# Designing a minibinder against an Arcicella VapC toxin

The target is a VapC family toxin of a type II toxin-antitoxin system from Arcicella.

Target sequence: MLYFDTDVLINYQFNQNQISHNKAIQIYEQAIKSRAFFTSLLTLQEFSYVAHRIGCPESDIEIMVQDFMLAKPVAYTSTDFIRGIQLAKLIGFQNINDCLHTAIAEHNGCTEIYTFNKSDFQKLQRFTKVKISIL

Starting binder sequence: MEEIYLQLSRALREARQNPKDKKIRREARKTMKKAKKELQKLEDSKGSEDEEFDEFFKKAIKLILKHLEEILA

Here is the predicted structure of the unmutated complex.
Amino acid sequence: MLYFDTDVLINYQFNQNQISHNKAIQIYEQAIKSRAFFTSLLTLQEFSYVAHRIGCPESDIEIMVQDFMLAKPVAYTSTDFIRGIQLAKLIGFQNINDCLHTAIAEHNGCTEIYTFNKSDFQKLQRFTKVKISIL
Amino acid sequence: MEEIYLQLSRALREARQNPKDKKIRREARKTMKKAKKELQKLEDSKGSEDEEFDEFFKKAIKLILKHLEEILA
């Protein structure tokens, strides 16, 4: 399974930067074709907030979230949170959400994380066996 | 199944971004017609290799079709 973080799903649904938008479409479509798309409720919580901040109409946010919900995104557990704290102690608590994304991906057997966020996720690579692919 | 889901997803995204564009609306209706045929074939035949993803595609195709019908009404 290929773990999608928030900024990849935002760049898939919204064209804020044409290069990033095209890349997000390519990666999402590849994951769907290989039946490897995976994400979490943490991602969808962040997605909903970011889409609102972009000015997306509420009915459109609901439709996009309903589609992603059909892939049965997982909730994180207390074990995921504890692992996320361990990672945050290594790379900084300012990155706690990225640590939680990584912990969820680890717990659910994801082989790879897709993100556009180099500064935070680059630090995480040395502390996880999950391949972090910075787009 | 994946291809028609992706074609519908693209059609919905473009129609949402361009609600008055006649070409985009016409192409979305073509994609919807194709998707309805593919959905019927899927329901008539049972795929068994990955039932969870087959169910995802069926539900997602139905969801997107419903929203496109609302947008294009």

Nothing here is measured: all structures and effects on binding are a model's predictions.

1. What do S9A and S48Q do to the starting binder? Prediction: the pair is beneficial and is carried forward. In helix 1, S9 grazes target Y12 and D67, while alanine grazes only Y12. Loop position 48 has no lasting target contact either way. Binder Q17 gains a hydrogen bond to the backbone of target Q13. Alanine may steady the helix, but neither replacement is tested alone.

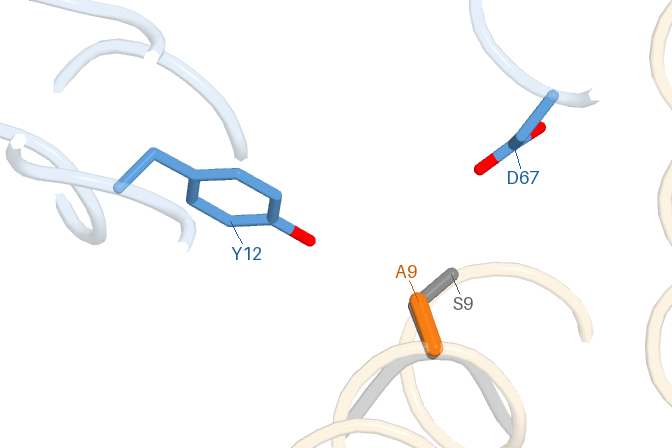
S9A beside target Y12 and D67, with the old side chain gray, the new one orange and target residues blue. Only one of the repeated predictions is pictured each time, with dashes for its possible hydrogen bonds; the description keeps to bonds found in a majority of the models.

2. How does the best design so far respond to A9M with D54N? Prediction: the effect is negative. Methionine settles against target Y12, but asparagine in helix 3 gives up the salt bridge to target R35. Binder Y5 also loses its hydrogen bond and packing with target D67, and binder F53 leaves target M1. These losses plausibly outweigh the fuller contact at position 9.

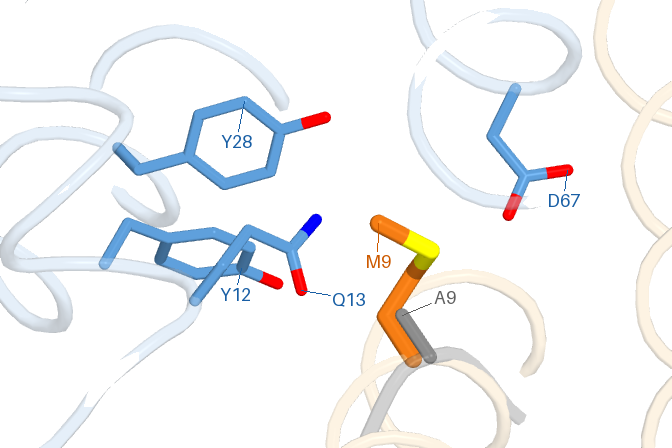
A9M with target Y12, Q13, Y28 and D67.

3. What about introducing aromatic rings through L6F and H67F? Prediction: the pair is neutral and is not adopted. Binder L6 lies against target Y28, E29, I32 and K33, and phenylalanine keeps all but Y28. Position 67 still meets target I63. Salt bridges from binder E2 to target R35 and binder R10 to target E29 disappear, so the contacts do not explain the unchanged outcome.

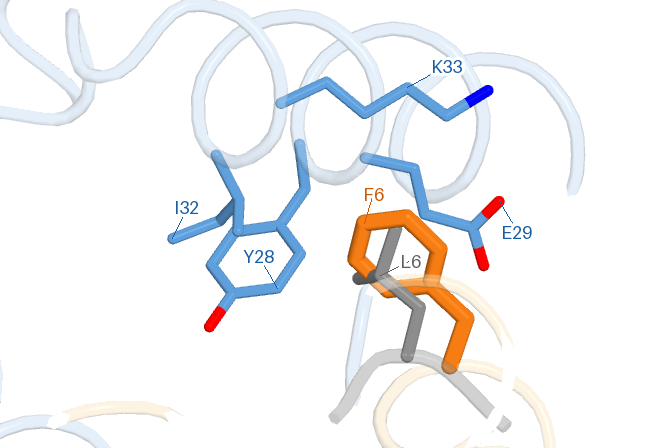
L6F with target Y28, E29, I32 and K33.

4. Does shortening an acidic loop residue, E51D, matter? Prediction: the calculation favors it, and D51 is kept. Glutamate has no stable partner on the target, whereas aspartate forms a salt bridge with target R35. Since the charge is the same, the shorter side chain probably positions it better.

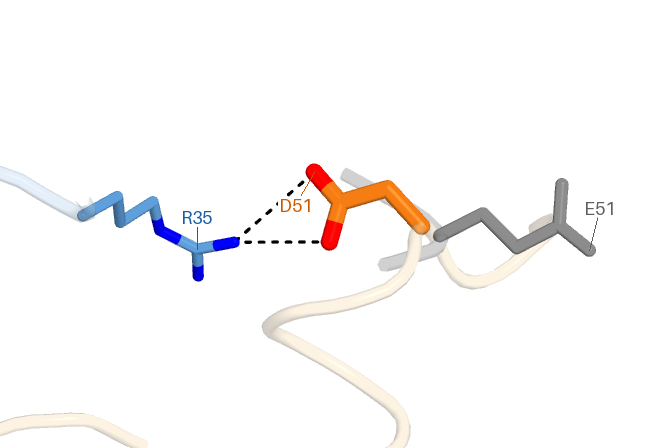
E51D with target R35.

5. What happens when E3Q removes a charge from helix 1? Prediction: the replacement is neutral, and E3 stays. The salt bridge to target K33 dwindles to a glancing contact. This suggests that the bridge contributes little, as is common for ion pairs exposed to water.

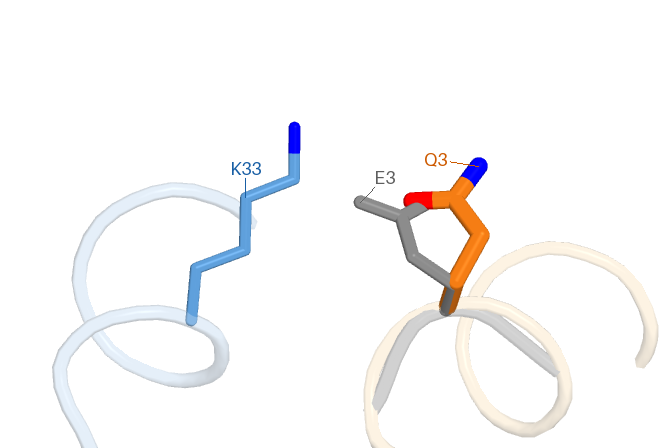
E3Q with target K33.

6. How does a candidate with L6D and E52Q fare? Prediction: it is strongly deleterious. The model cannot place this binder reliably, so its contacts are unknown. Binder E52 has no regular target partner beforehand, while L6 nestles among target Y28, E29, I32 and K33. Burying a charge there, near acidic E29, is a likely cause, though it is not isolated.

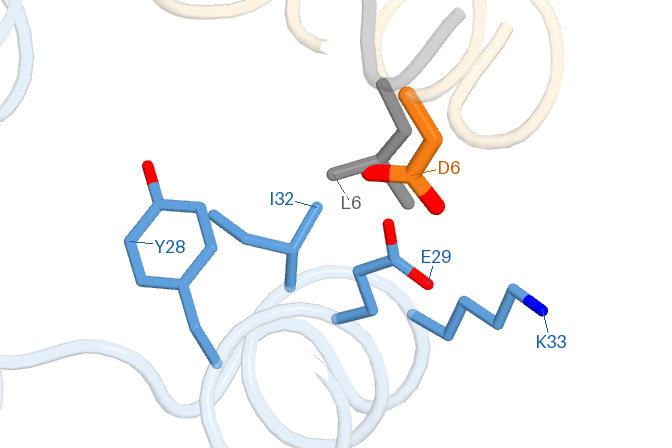
L6D with target Y28, E29, I32 and K33.

7. What follows from pairing the charge reversal R16E with F56V? Prediction: the calculation disfavors it. Binder R16 hydrogen-bonds to target Q13 and rests against target D60; glutamate loses those bonds and brings a like charge near D60. Binder F56 covers target I32, L70 and A71, but valine reaches only L70. Repulsion and reduced packing may both contribute, despite gains such as a hydrogen bond from binder H67 to target D60.

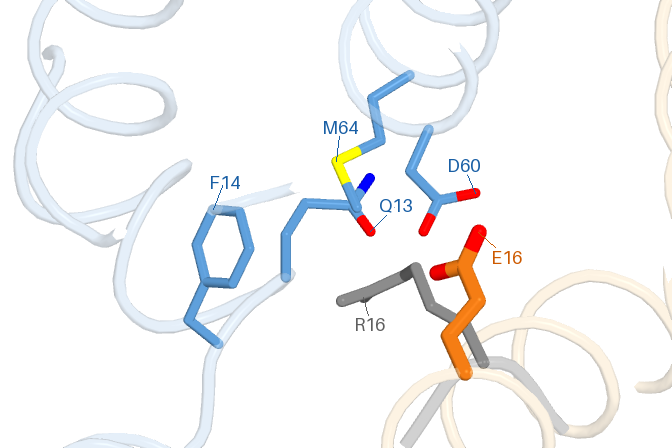
R16E with target Q13, F14, D60 and M64.

8. What does exchanging a ring for a branched chain, F53L, do? Prediction: the effect is negative. Phenylalanine touches target M1, R35 and A36, while leucine retains only R35. Binder L63 also loses target L70. A new salt bridge from binder E52 to target K72 apparently cannot repay the lost packing.

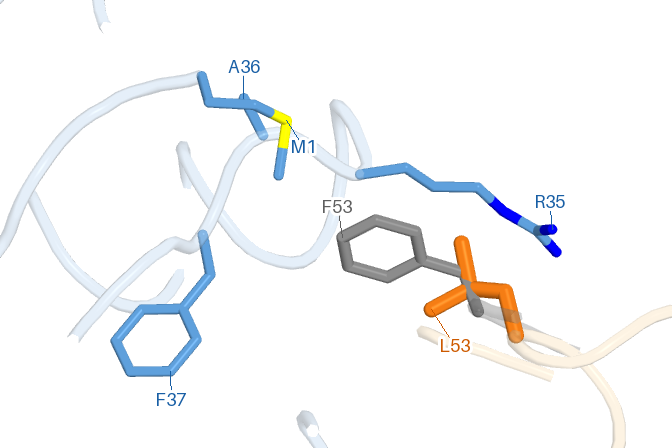
F53L with target M1, R35, A36 and F37.

9. What if helix 1 gains glutamates through L6E and R13E? Prediction: the candidate is heavily disfavored. No dependable bound arrangement emerges. The replacements remove the leucine beside target Y28 and I32, along with an arginine that hydrogen-bonds to target Y12 and lies along target Q13 and I25. An acid at position 6 is again suspect, but R13E may share the blame.

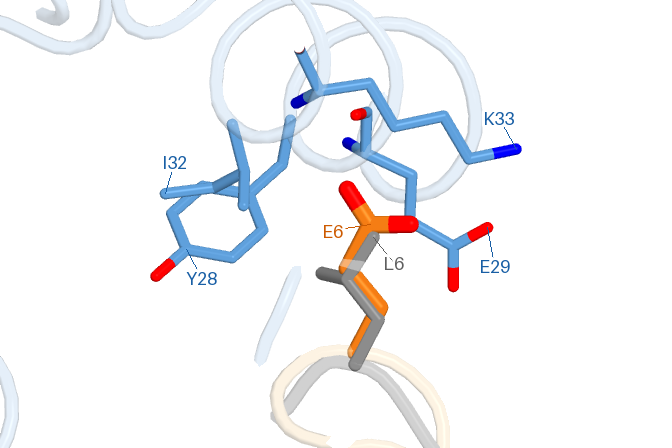
L6E, laid onto the earlier design's pose, with target Y28, E29, I32 and K33.

10. How do smaller side chains in helix 3, F57L and H67A, perform? Prediction: the effect is positive, and both are carried forward. Binder F57 presses against target I32, whereas leucine only brushes I32 and R35. Alanine preserves the contact with target I63. Binder E2 and F53 now reach target I32, although binder R16 and Q17 lose hydrogen bonds to target Q13, and F53 leaves target M1. Less bulk may let neighbors settle better, but neither replacement can take sole credit.

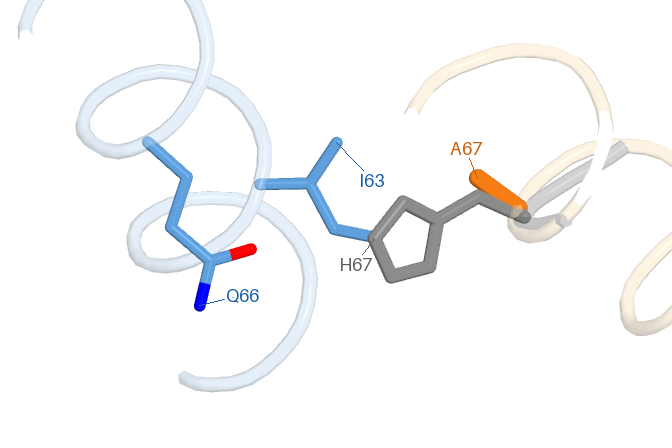
H67A with target I63 and Q66.

11. What does D54P do to the best design so far? Prediction: it is deleterious. Aspartate's salt bridge with target R35 gives way to a faint touch. The missing charge is a likely reason, and proline may also disturb helix 3.

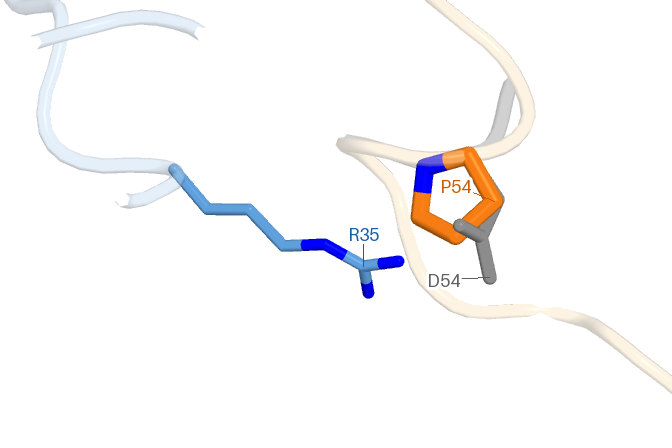
D54P with target R35.

12. What comes of combining F56D and A60G? Prediction: the calculation disfavors the pair. Position 56 trades its packing against target I32, L70 and A71 for a salt bridge to target K72, and binder F53 loses I32. Glycine, like alanine, only skims target D67 and L70. The bridge seems a poor substitute for nonpolar contact, though glycine could also loosen the helix.

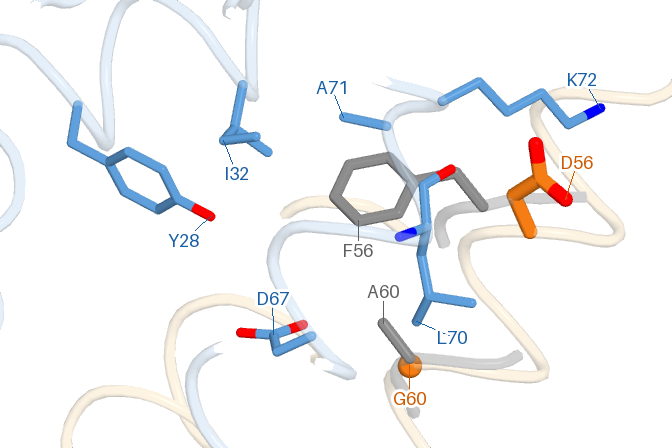
F56D and A60G with target Y28, I32, D67, L70, A71 and K72.

13. Do the larger side chains of L12W and F53Y change anything? Prediction: together they are neutral, and neither is kept. Binder L12 scarcely reaches target I63, while tryptophan spreads over target D60, I63 and M64. Hydrogen bonds from binder R16 and Q17 to target Q13 return. Tyrosine at 53 keeps target R35 but loses I32, so gains and losses may cancel.

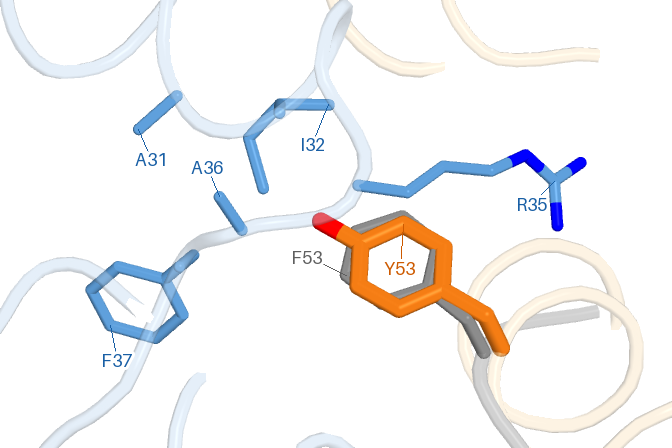
F53Y with target A31, I32, R35, A36 and F37.

14. What if F56D is paired with D54T instead? Prediction: the effect is negative. Binder D56 again bridges to target K72 at the expense of the nonpolar patch, and binder F53 slips off target I32. Threonine at 54 leaves only slight contact with target R35 in place of a salt bridge. Either replacement could account for the outcome.

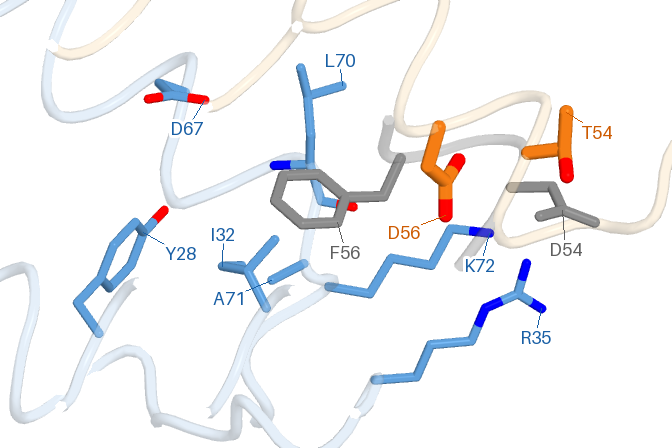
F56D and D54T with target Y28, I32, R35, D67, L70, A71 and K72.

15. How does an aromatic replacement, D54Y, fare alone? Prediction: it is deleterious. The salt bridge to target R35 vanishes, and tyrosine finds no lasting contact. Candidates with asparagine, proline and threonine here also lose the bridge and are disfavored, which points to the negative charge as the useful feature.

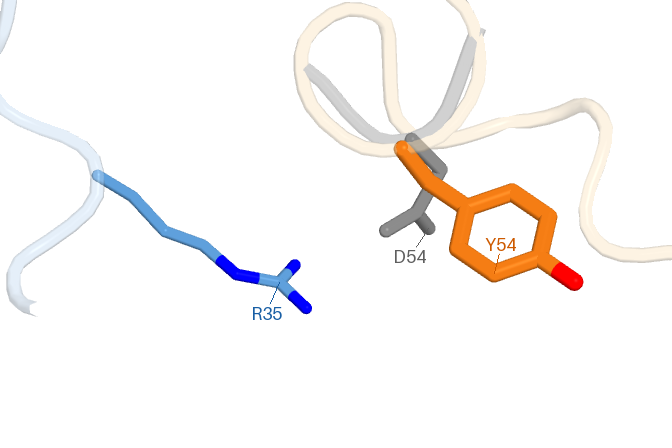
D54Y with target R35.

16. What is the effect of the nonpolar exchanges L6M and F56L? Prediction: the pair is disfavored. Methionine keeps target E29 and K33 but loses Y28 and I32. Leucine at 56 meets target L70 and K72, giving up I32 and A71. Binder F53 loses target I32 as well, suggesting that shape matters around this residue even when hydrophobic character is preserved.

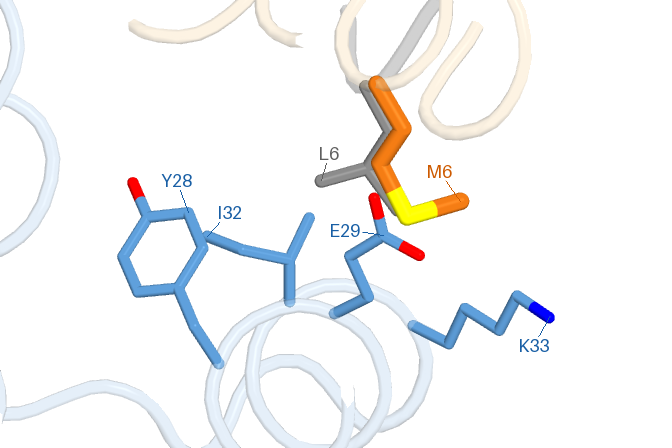
L6M with target Y28, E29, I32 and K33.

17. Where does E3Y with R16K lead? Prediction: the effect is negative. Tyrosine abandons the salt bridge to target K33 and gains no steady partner. Lysine keeps arginine's salt bridge to target D60 but loses contact with target M64. Because E3Q is predicted to be neutral, the lost K33 bridge alone seems an unlikely explanation; tyrosine itself or lysine's reduced packing may matter.

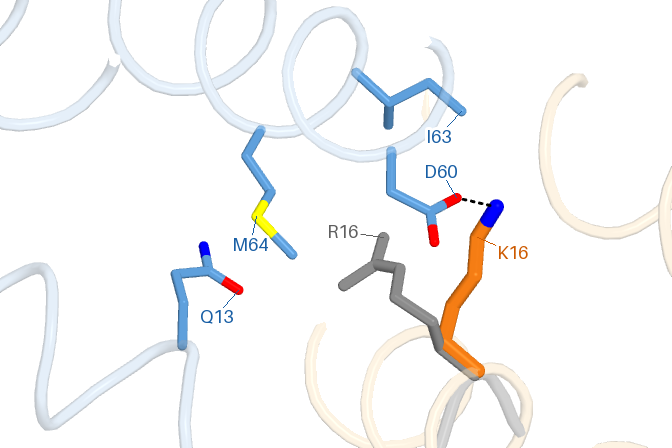
R16K with target Q13, D60, I63 and M64.

18. What do E2R and L63M do together? Prediction: they are deleterious. Arginine stays against target I32 and K33 and adds a hydrogen bond to the K33 backbone, but it puts a positive charge beside target R35, where glutamate forms a salt bridge. Methionine at 63 keeps target Q66 and D67 but loses L70. Repulsion and lost packing are both plausible causes.

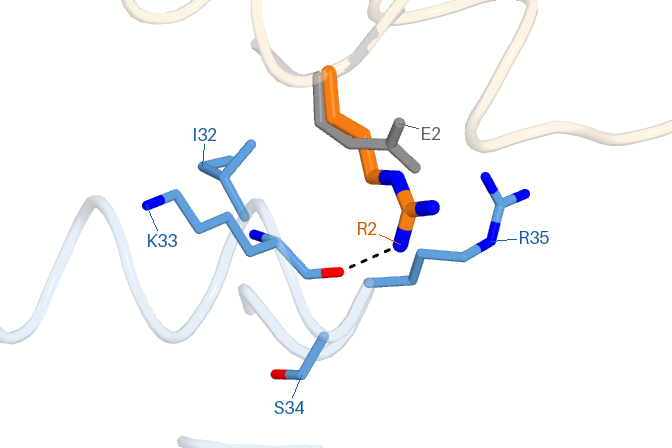
E2R with target I32, K33, S34 and R35.

The best design overall is candidate 10, which carries S9A, S48Q, E51D, F57L and H67A. The calculation strongly favors it over the starting binder and models its interface with confidence.

Final binder sequence: MEEIYLQLARALREARQNPKDKKIRREARKTMKKAKKELQKLEDSKGQEDDEFDEFLKKAIKLILKALEEILA

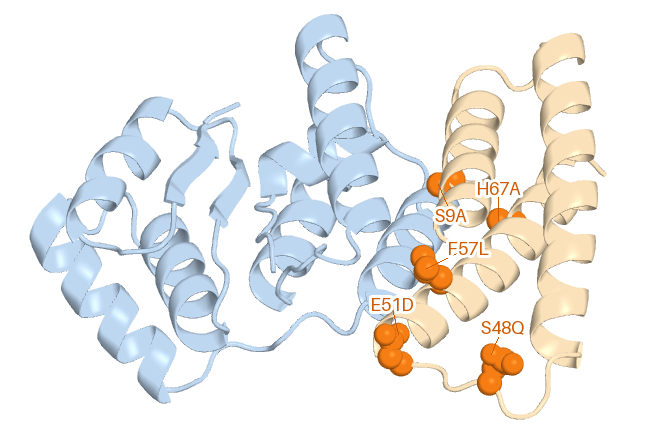
The final complex, with the target pale blue, the binder pale orange and side chains that differ from the start as orange spheres.

The predictions favor a binder that covers the target's nonpolar surface around Y28, I32, L70 and A71 with well-fitted side chains: leucine at 6 and phenylalanine at 53 and 56. Phenylalanine at 6 and tyrosine at 53 are tolerated in the pairs tried. Binder L63 extends the contact along target Q66, D67 and L70, while the smaller L57 and A67 are favored together. Binder Y5 hydrogen-bonds to target Y28 and D67, and binder R13 to target Y12, though their individual contributions are untested.

Around this core, the predictions favor acidic binder residues facing target R35, most clearly aspartate at 51 and 54, with weaker evidence for glutamate at 2. Arginine at binder position 16 appears to suit target D60 and M64. They argue against removing the charge at 54 or shrinking F53 to leucine. On the evidence of paired replacements, they also argue against a smaller or charged residue at 56, like charges beside target R35 or D60, and above all an acid at binder position 6.